# Fitting a minibinder to a LuxR-type helix-turn-helix domain

A cysteine sits among alanines, a threonine and an isoleucine at this site, with charged residues and a short loop nearby. The target is an HTH luxR-type domain-containing protein from Burkholderiaceae.

Target sequence: MADRLTPRERDVLSLIADGLACKAIAARLCISEQTVRKHRRRLLGKTGAPNAAALCTLAIRQADTAPKPFLPSIHLPRRPASPHEN

Starting binder, 91 residues: SRRARRLIRILMRMTLREARKMHRRGLMSRRRHRQIVRILRDTYRSGRARDLYDYIVMVVDRLLDVLTGPKGRRLLKRVVRLMFEIEDELQ

Computed backbone of the complex, before any changes:
């Protein structure tokens, strides 16, 4: 497992998955564009994504496959055997 | 490998087919459709993608430059999700 994401890194990743560029993310979160780029750099390191396109791709995939809490048993933290970075 | 290149071509062709359906249904403009078609084909022709995921990432890299603004980004997300659905069917 990569390093745990901070709450702000999760916010940035979610907005990347929604297709927002750094400027739009900065406006949405009321922080500087430089600060967004810092969070993105940390996301790249923690996820193992080699570049911004890979990070965006991962963010979109993660948002699409995230379980919706309908039944607690569906939400059990269990990983498939040998899932590795994409 | 020959298998990887064949699978990438299938992913490209199926994505092109679905993008055309989206355009006919009014879900993207003619200009956006042409941009997506060009990028899908040019990325395939480069021969640089090593596997299906690598192809998708390379396509995203190019689409990020052209599918801008809120509507462009929504279309980007839709196209990327489509490509992953197709990838799942191929594996």
């Amino acid at each position: 497992m990569a390093d745990r994401l901070t709450p702000r890194e999760r916010d940035v990743l979610s907005l990347i998955a929604d297709g927002l560029a750094c400027k739009a993310i900065a406006a949405r979160l009321c922080i500087s564009e430089q600060t967004v780029r810092k969070h993105r750099r940390r996301l790249l390191g923690k996820t193992g994504a080699p570049n911004a396109a890979a990070l965006c791709t991962l963010a979109i995939r993660q948002a699409d496959t995230a379980p919706k809490p309908f039944l607690p048993s569906i939400h059990l933290p269990r990983r498939p055997a040998s899932p590795h970075e994409n | 490998s020959r298998r990887a290149r064949r699978l990438i071509r299938i992913l490209m062709r199926m994505t092109l087919r679905e993008a055309r359906k989206m355009h006919r249904r009014g879900l993207m403009s003619r200009r956006r459709h042409r941009q997506i078609v060009r990028i899908l084909r040019d990325t395939y022709r480069s021969g640089r993608a090593r596997d299906l995921y690598d192809y998708i990432v390379m396509v995203v890299d190019r689409l990020l430059d052209v599918l801008t603004g809120p509507k462009g980004r929504r279309l980007l997300k839709r196209v990327v999700r489509l490509m992953f659905e197709i990838e799942d069917e191929l594996q």

The binder's third and fourth helices face that cysteine, Cys56, and its neighbours. Every swap below is made in the binder and judged against the best design so far. All structures and binding effects come from computation, not measurement.

## Design 1

Q: Binder Thr43 makes no steady target contact, while Arg73 rests on the target's Gly19. Would you expect Thr43Val + Arg73Ser to loosen the hold?

A: No, the predicted hold tightens, and both swaps stay. Val43 makes no steady contact either, and Ser73 only grazes target Asp18, Gly19 and Leu20. A small residue may suit this loop, though the pairing leaves the credit uncertain.

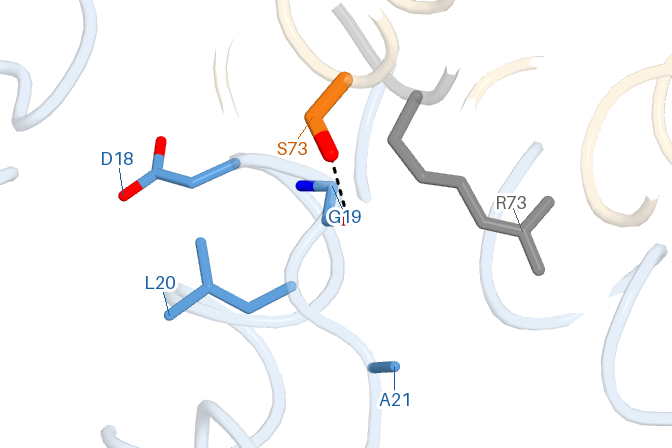
Arg73Ser beside target Asp18, Gly19 and Leu20, with the old side chain gray, the new one orange and target residues blue. Each close-up shows one of several predicted models, with close polar atoms joined by dashes; the text counts only contacts that most of the models share.

## Design 2

Q: Binder Leu64 lies against target Ala53 and Cys56, and Phe84 against Thr57 and Arg61. Does Leu64Phe + Phe84Asp hurt binding?

A: Yes, predicted binding suffers badly, and the pair is dropped. No reliable pose emerges. A rigid ring may crowd position 64, or aspartate may fail to replace the nonpolar packing at 84.

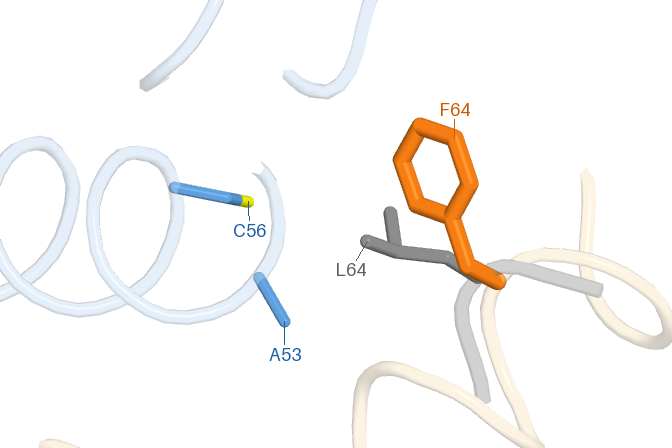
Leu64Phe, overlaid on the earlier pose, near target Ala53 and Cys56.

## Design 3

Q: Binder Leu64 meets target Ala53 and Cys56, while Leu76 brushes Cys56 and Ile60. What's the binding outcome of Leu64Gly + Leu76Ala?

A: A large predicted reduction, so neither is kept. The binder's placement becomes uncertain. Both swaps remove nonpolar surface, and glycine may also weaken the helix.

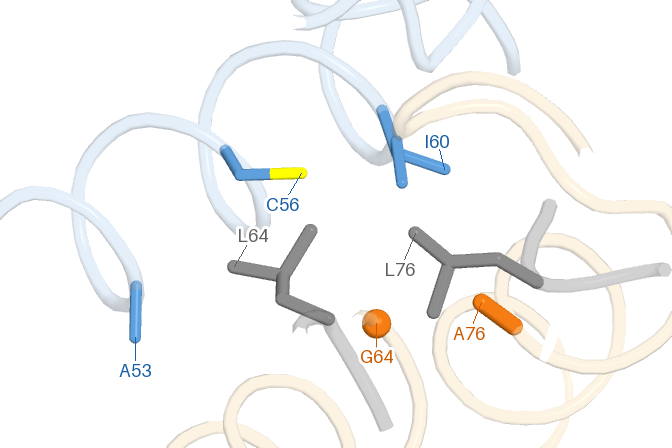
Leu64Gly + Leu76Ala, overlaid on the earlier pose, with target Ala53, Cys56 and Ile60.

## Design 4

Q: Binder Arg81 touches target Asp64 and forms a salt bridge with it. Is Arg81His worth making?

A: Probably, yes. A gain in binding is predicted, and His81 stays. The pose shifts, and histidine packs against target Ile60 as well as Asp64. That compact fit may be worth more than the salt bridge.

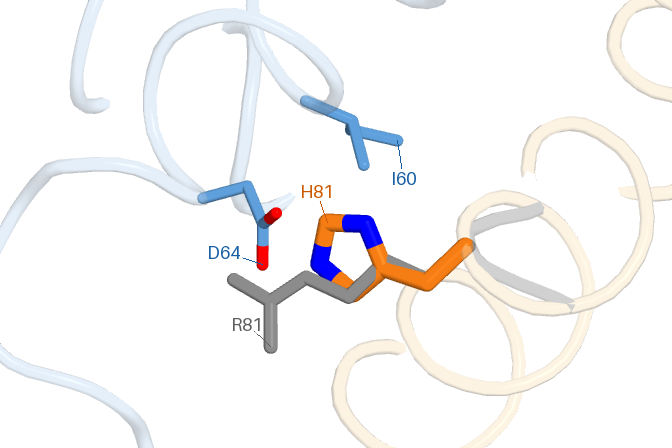
Arg81His with target Ile60 and Asp64, the old binder overlaid on the new pose.

## Design 5

Q: Binder Arg30, in the second helix, has no steady target contact. How would you characterise the outcome of Arg30Lys?

A: Essentially unchanged predicted binding, so Arg30 remains. The pose moves, but lysine keeps the positive charge and likewise finds no lasting partner on the target.

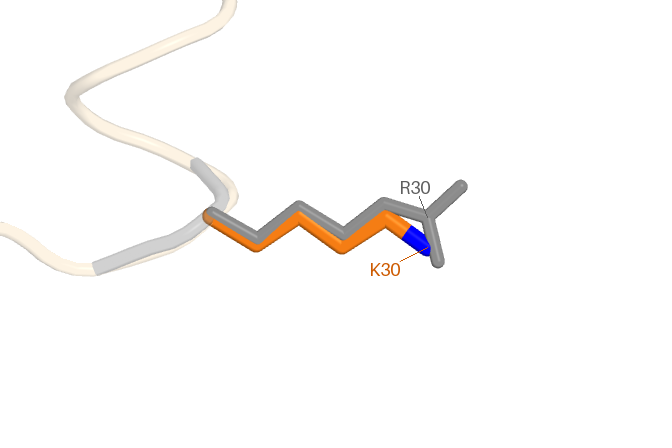
Arg30Lys, the old binder overlaid on the new pose, with no target residue close enough to draw.

## Design 6

Q: Binder Arg78 has no steady target contact, while His81 sits against target Ile60 and Asp64. With Arg78Tyr + His81Tyr, which way would binding move?

A: Sharply downward, most likely, and both are discarded. No trustworthy pose is found. Tyrosine's larger ring may fit poorly at 81, but the swap at 78 could also be responsible.

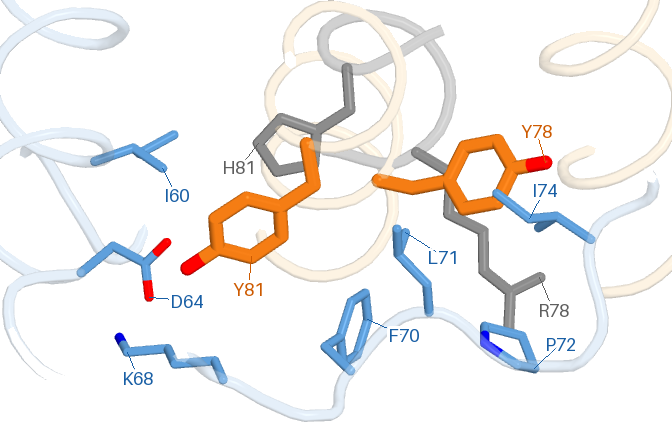
Arg78Tyr + His81Tyr with nearby target residues, including Ile60, Asp64 and Phe70.

## Design 7

Q: Binder Ile56 skims target Thr57, and Phe84 covers Thr57 and Arg61. Would you expect Ile56Phe + Phe84Asp to loosen the hold?

A: Yes, the modelled hold loosens greatly, and the pair is set aside. The binder has no dependable pose. Asp84 also appears in Design 2, which casts suspicion on it without isolating it: a possible pairing with target Arg61 may not repay the lost packing.

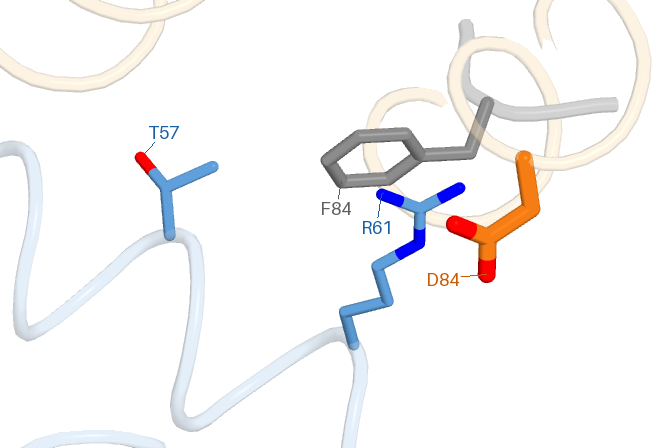
Phe84Asp, overlaid on the earlier pose, beside target Thr57 and Arg61.

## Design 8

Q: Binder Leu64 now touches target Gly19 and Cys56, and Phe84 still touches Thr57 and Arg61. Does Leu64Met + Phe84Leu hurt binding?

A: No, it is predicted to help, and both carry forward. In a shifted pose, Met64 reaches target Ala52 and Ala53, while Leu84 meets Thr57, Ile60 and Arg61. Binder Val60 gains target Ala53, and Ser73 moves its backbone hydrogen bond from target Asp18 to Gly19, although binder Leu76 and Lys77 leave target Ile60. Together, these flexible nonpolar side chains may let the helices seat better.

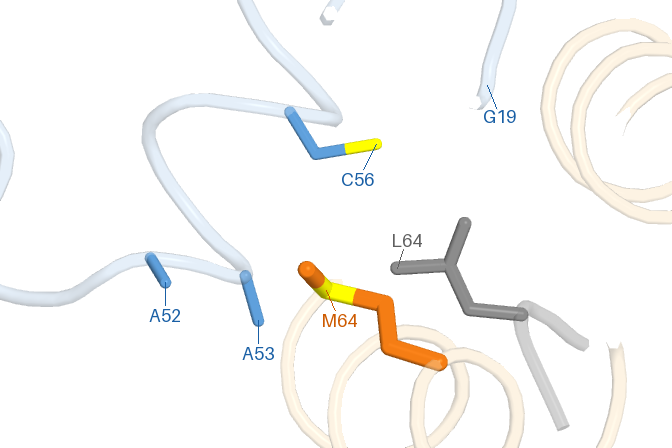
Leu64Met with target Gly19, Ala52, Ala53 and Cys56.

## Design 9

Q: Binder Val57 nestles against target Ala53, Ala54 and Thr57, and Leu84 against Thr57, Ile60 and Arg61. What's the binding outcome of Val57Ile + Leu84Pro?

A: A steep predicted reduction, so both are dropped. Ile57 keeps valine's partners, but Pro84 only grazes target Arg61. As the pose shifts, binder Tyr53 loses target Thr57, Lys77 stops packing against Asp18, and Glu87 loses its salt bridge to Arg61. Proline disrupts helices, making it the likelier cause.

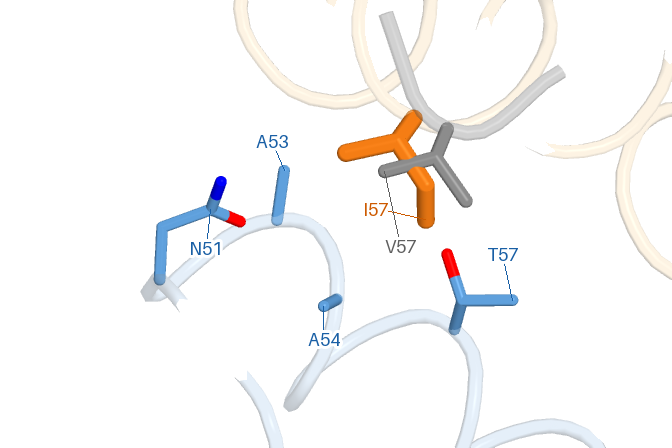
Val57Ile with target Ala53, Ala54 and Thr57, the old binder overlaid on the new pose.

## Design 10

Q: Binder Ser73 hydrogen-bonds to the backbone of target Gly19 and lies against Gly19 and Leu20. Is Ser73Arg worth making?

A: Probably not; binding is predicted to fall, so serine stays. Arginine touches only Gly19, without the hydrogen bond, although the shifted pose returns binder Lys77 to target Ile60. This lone swap supports the idea that a short polar side chain suits the loop.

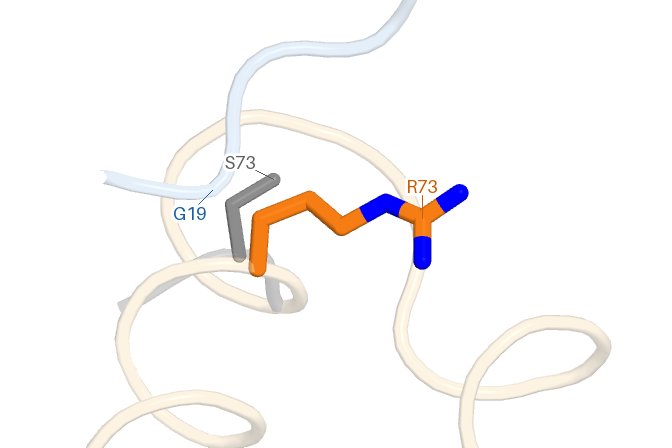
Ser73Arg beside target Gly19, the old binder overlaid on the new pose.

## Design 11

Q: Binder Tyr53 leans on target Thr57. How would you characterise the outcome of Tyr53Lys?

A: Severely impaired predicted binding, so tyrosine remains. Lysine finds no steady contact, the pose moves, and binder Leu84 also loses target Thr57. The broad ring probably supplies packing that a slender, charged chain cannot.

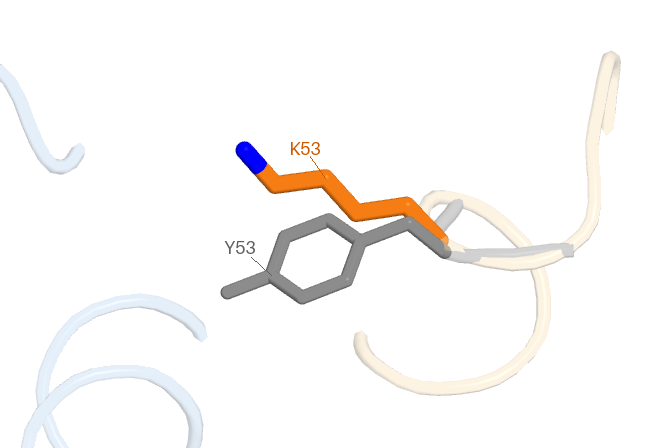
Tyr53Lys, the old binder overlaid on the new pose, with no target residue close enough to draw.

## Design 12

Q: Binder Val80 presses against target Ile60. If the best design so far acquires Val80Asp, which way would binding move?

A: Far downward, most likely, and valine stays. No convincing pose remains. Aspartate would have to give up water to sit against isoleucine, which offers its charge nothing in return.

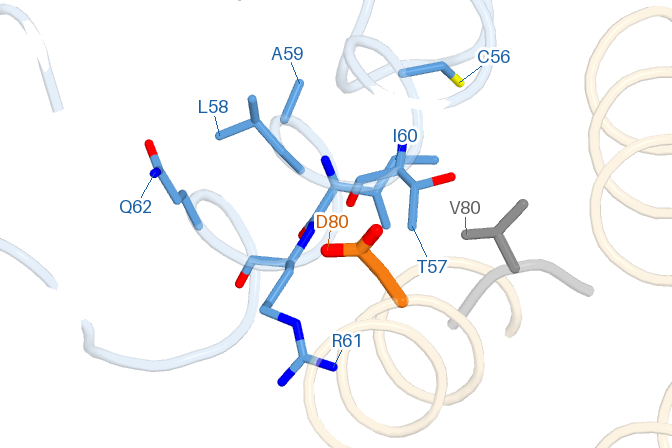
Val80Asp, overlaid on the earlier pose, facing the target stretch from Cys56 to Gln62, including Ile60.

## Design 13

Q: Binder Arg2 makes no steady target contact, and Asp88 just brushes target Arg61. Would you expect Arg2Pro + Asp88Thr to loosen the hold?

A: No, the computed hold tightens, and both are kept. Neither new residue steadily touches the target, so the contacts do not explain the gain.

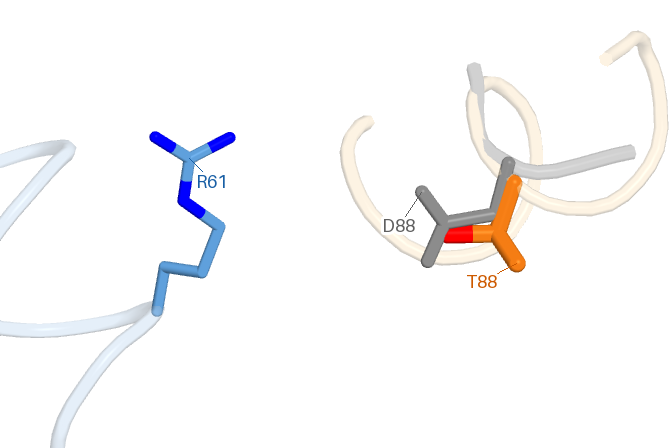
Asp88Thr near target Arg61.

## Design 14

Q: Binder Val60 sits on target Ala53 and Cys56, while Thr88 has no steady target contact. Does Val60Thr + Thr88Asp hurt binding?

A: Yes, predicted binding drops, and neither stays. Thr60 keeps valine's contacts and adds a hydrogen bond to target Thr57, while Asp88 finds no steady partner. A hydroxyl may be costly in this nonpolar patch, or undoing the earlier swap at 88 may matter.

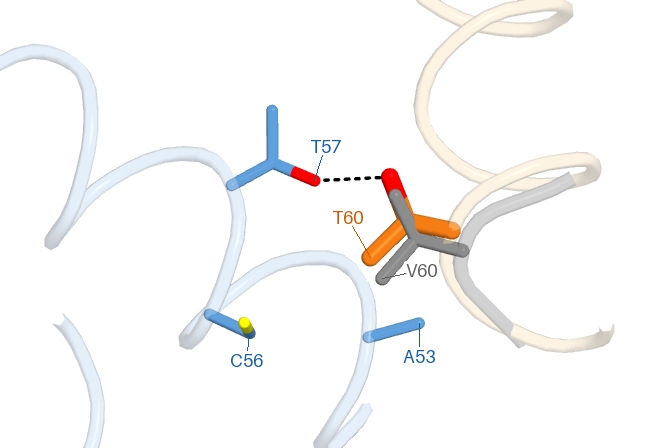
Val60Thr with target Ala53, Cys56 and Thr57.

## Design 15

Q: Binder Met64 lies along target Ala52 and Ala53. What's the binding outcome of Met64Trp?

A: A large predicted reduction, so methionine remains. The binder cannot be placed with confidence. Tryptophan is probably too bulky and rigid for a space that accepts leucine and methionine, which would also fit the phenylalanine result in Design 2.

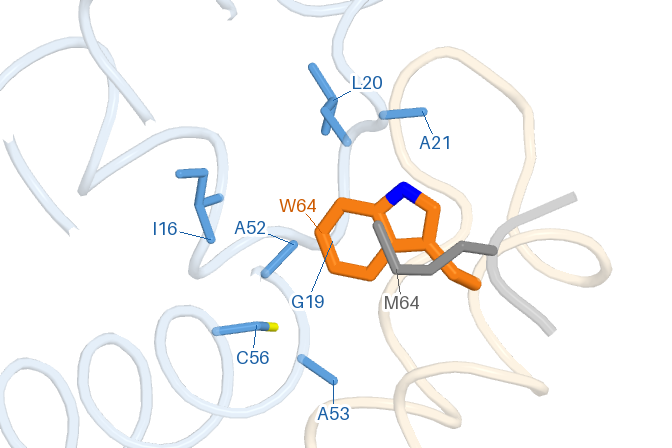
Met64Trp among target residues including Gly19, Ala52, Ala53 and Cys56.

## Design 16

Q: Binder Tyr53 now touches target Thr57 and Arg61, and Ser73 meets Leu20 and hydrogen-bonds to Gly19's backbone. Is Tyr53Leu + Ser73Glu worth making?

A: Probably not; binding is predicted to fall steeply, and the pair is discarded. No reliable pose appears. Leucine lacks tyrosine's reach, and glutamate brings a negative charge near target Asp18, so either could be responsible.

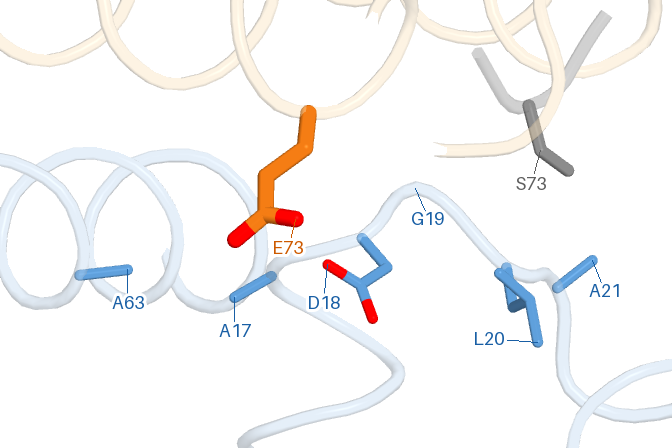
Ser73Glu, overlaid on the earlier pose, beside target Asp18, Gly19 and Leu20.

## Design 17

Q: Binder Ile56 skims target Thr57, while Val57 rests on Ala53, Ala54 and Thr57. How would you characterise the outcome of Ile56Met + Val57Glu?

A: Greatly impaired predicted binding, so both are dropped. The pose becomes uncertain. Pushing glutamate's charge against two alanines is the likelier problem, though it is not tested alone.

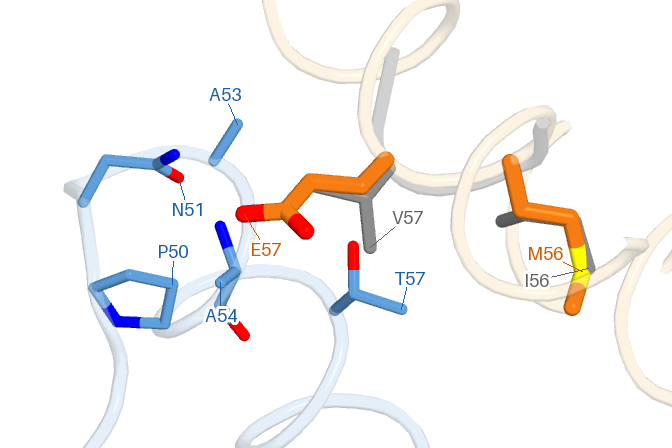
Ile56Met + Val57Glu, overlaid on the earlier pose, with target Ala53, Ala54 and Thr57.

## Design 18

Q: Binder Asp61 touches target Ala53, and Leu84 touches Thr57 and Arg61. With Asp61Ser + Leu84Ala, which way would binding move?

A: Far downward, most likely, and neither is kept. Ser61 only brushes target Ala53, and Ala84 retains just Arg61. In the shifted pose, binder Ser73 gains a hydrogen bond to target Asp18's backbone and Lys77 reaches Ile60. However, binder Tyr53 and Val57 both leave target Thr57, and Tyr53 loses Arg61 too. Shrinking both side chains seems to undermine the central packing.

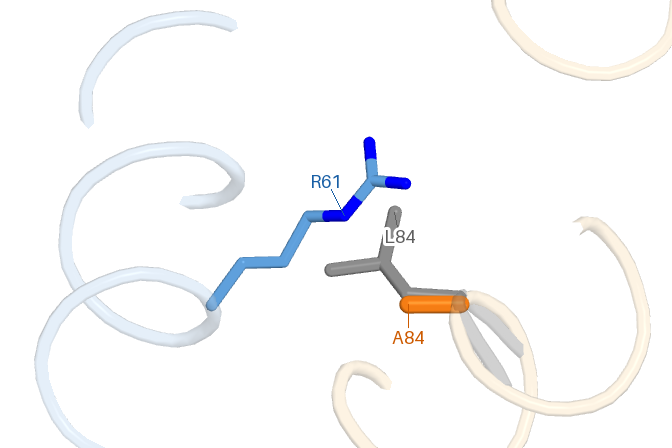
Leu84Ala beside target Arg61, the old binder overlaid on the new pose.

## What this target wants

The best overall is Design 13, carrying Arg2Pro + Thr43Val + Leu64Met + Arg73Ser + Arg81His + Phe84Leu + Asp88Thr. Its predicted binding is far better than the starting binder's, and its interface is modelled with confidence.

Final sequence: SPRARRLIRILMRMTLREARKMHRRGLMSRRRHRQIVRILRDVYRSGRARDLYDYIVMVVDRLMDVLTGPKGSRLLKRVVHLMLEIETELQ

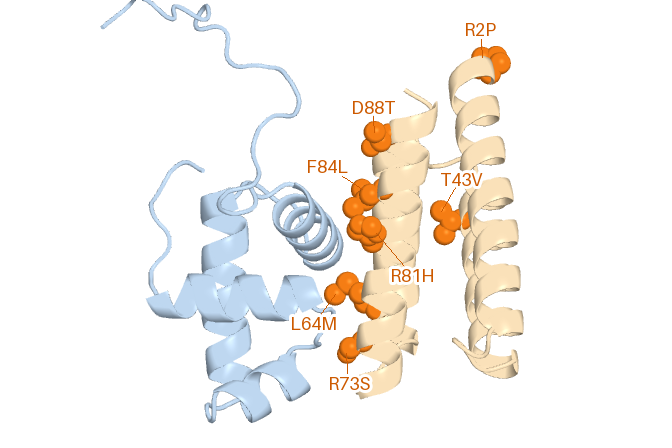
The final complex, with the target pale blue, the binder pale orange and side chains that differ from the start as orange spheres.

The predictions favor moderately sized nonpolar side chains at the centre. Binder Val57, Val60 and Met64 cover the target's Ala52, Ala53, Ala54 and Cys56, with Asp61 alongside on Ala53. Binder Val80 meets target Thr57 and Ile60, while Leu84 and the aromatic Tyr53 meet Thr57 and Arg61.

At the rim, they favor a small hydrogen-bonding serine at binder position 73 against the target's Gly19 backbone, and histidine at 81, which ends up hydrogen-bonded to target Asp64. Binder Lys77 forms a salt bridge with target Asp18, though its value goes untested, as does the possible repulsion between binder Glu85 and target Asp64.

Single swaps argue against binder Lys53, Trp64, Arg73 and Asp80. Paired swaps also suggest avoiding glutamate at 57, glycine or phenylalanine at 64, and aspartate, proline or alanine at 84. Overall, the predictions favor intact helices and snug nonpolar packing, with charges kept to the edges.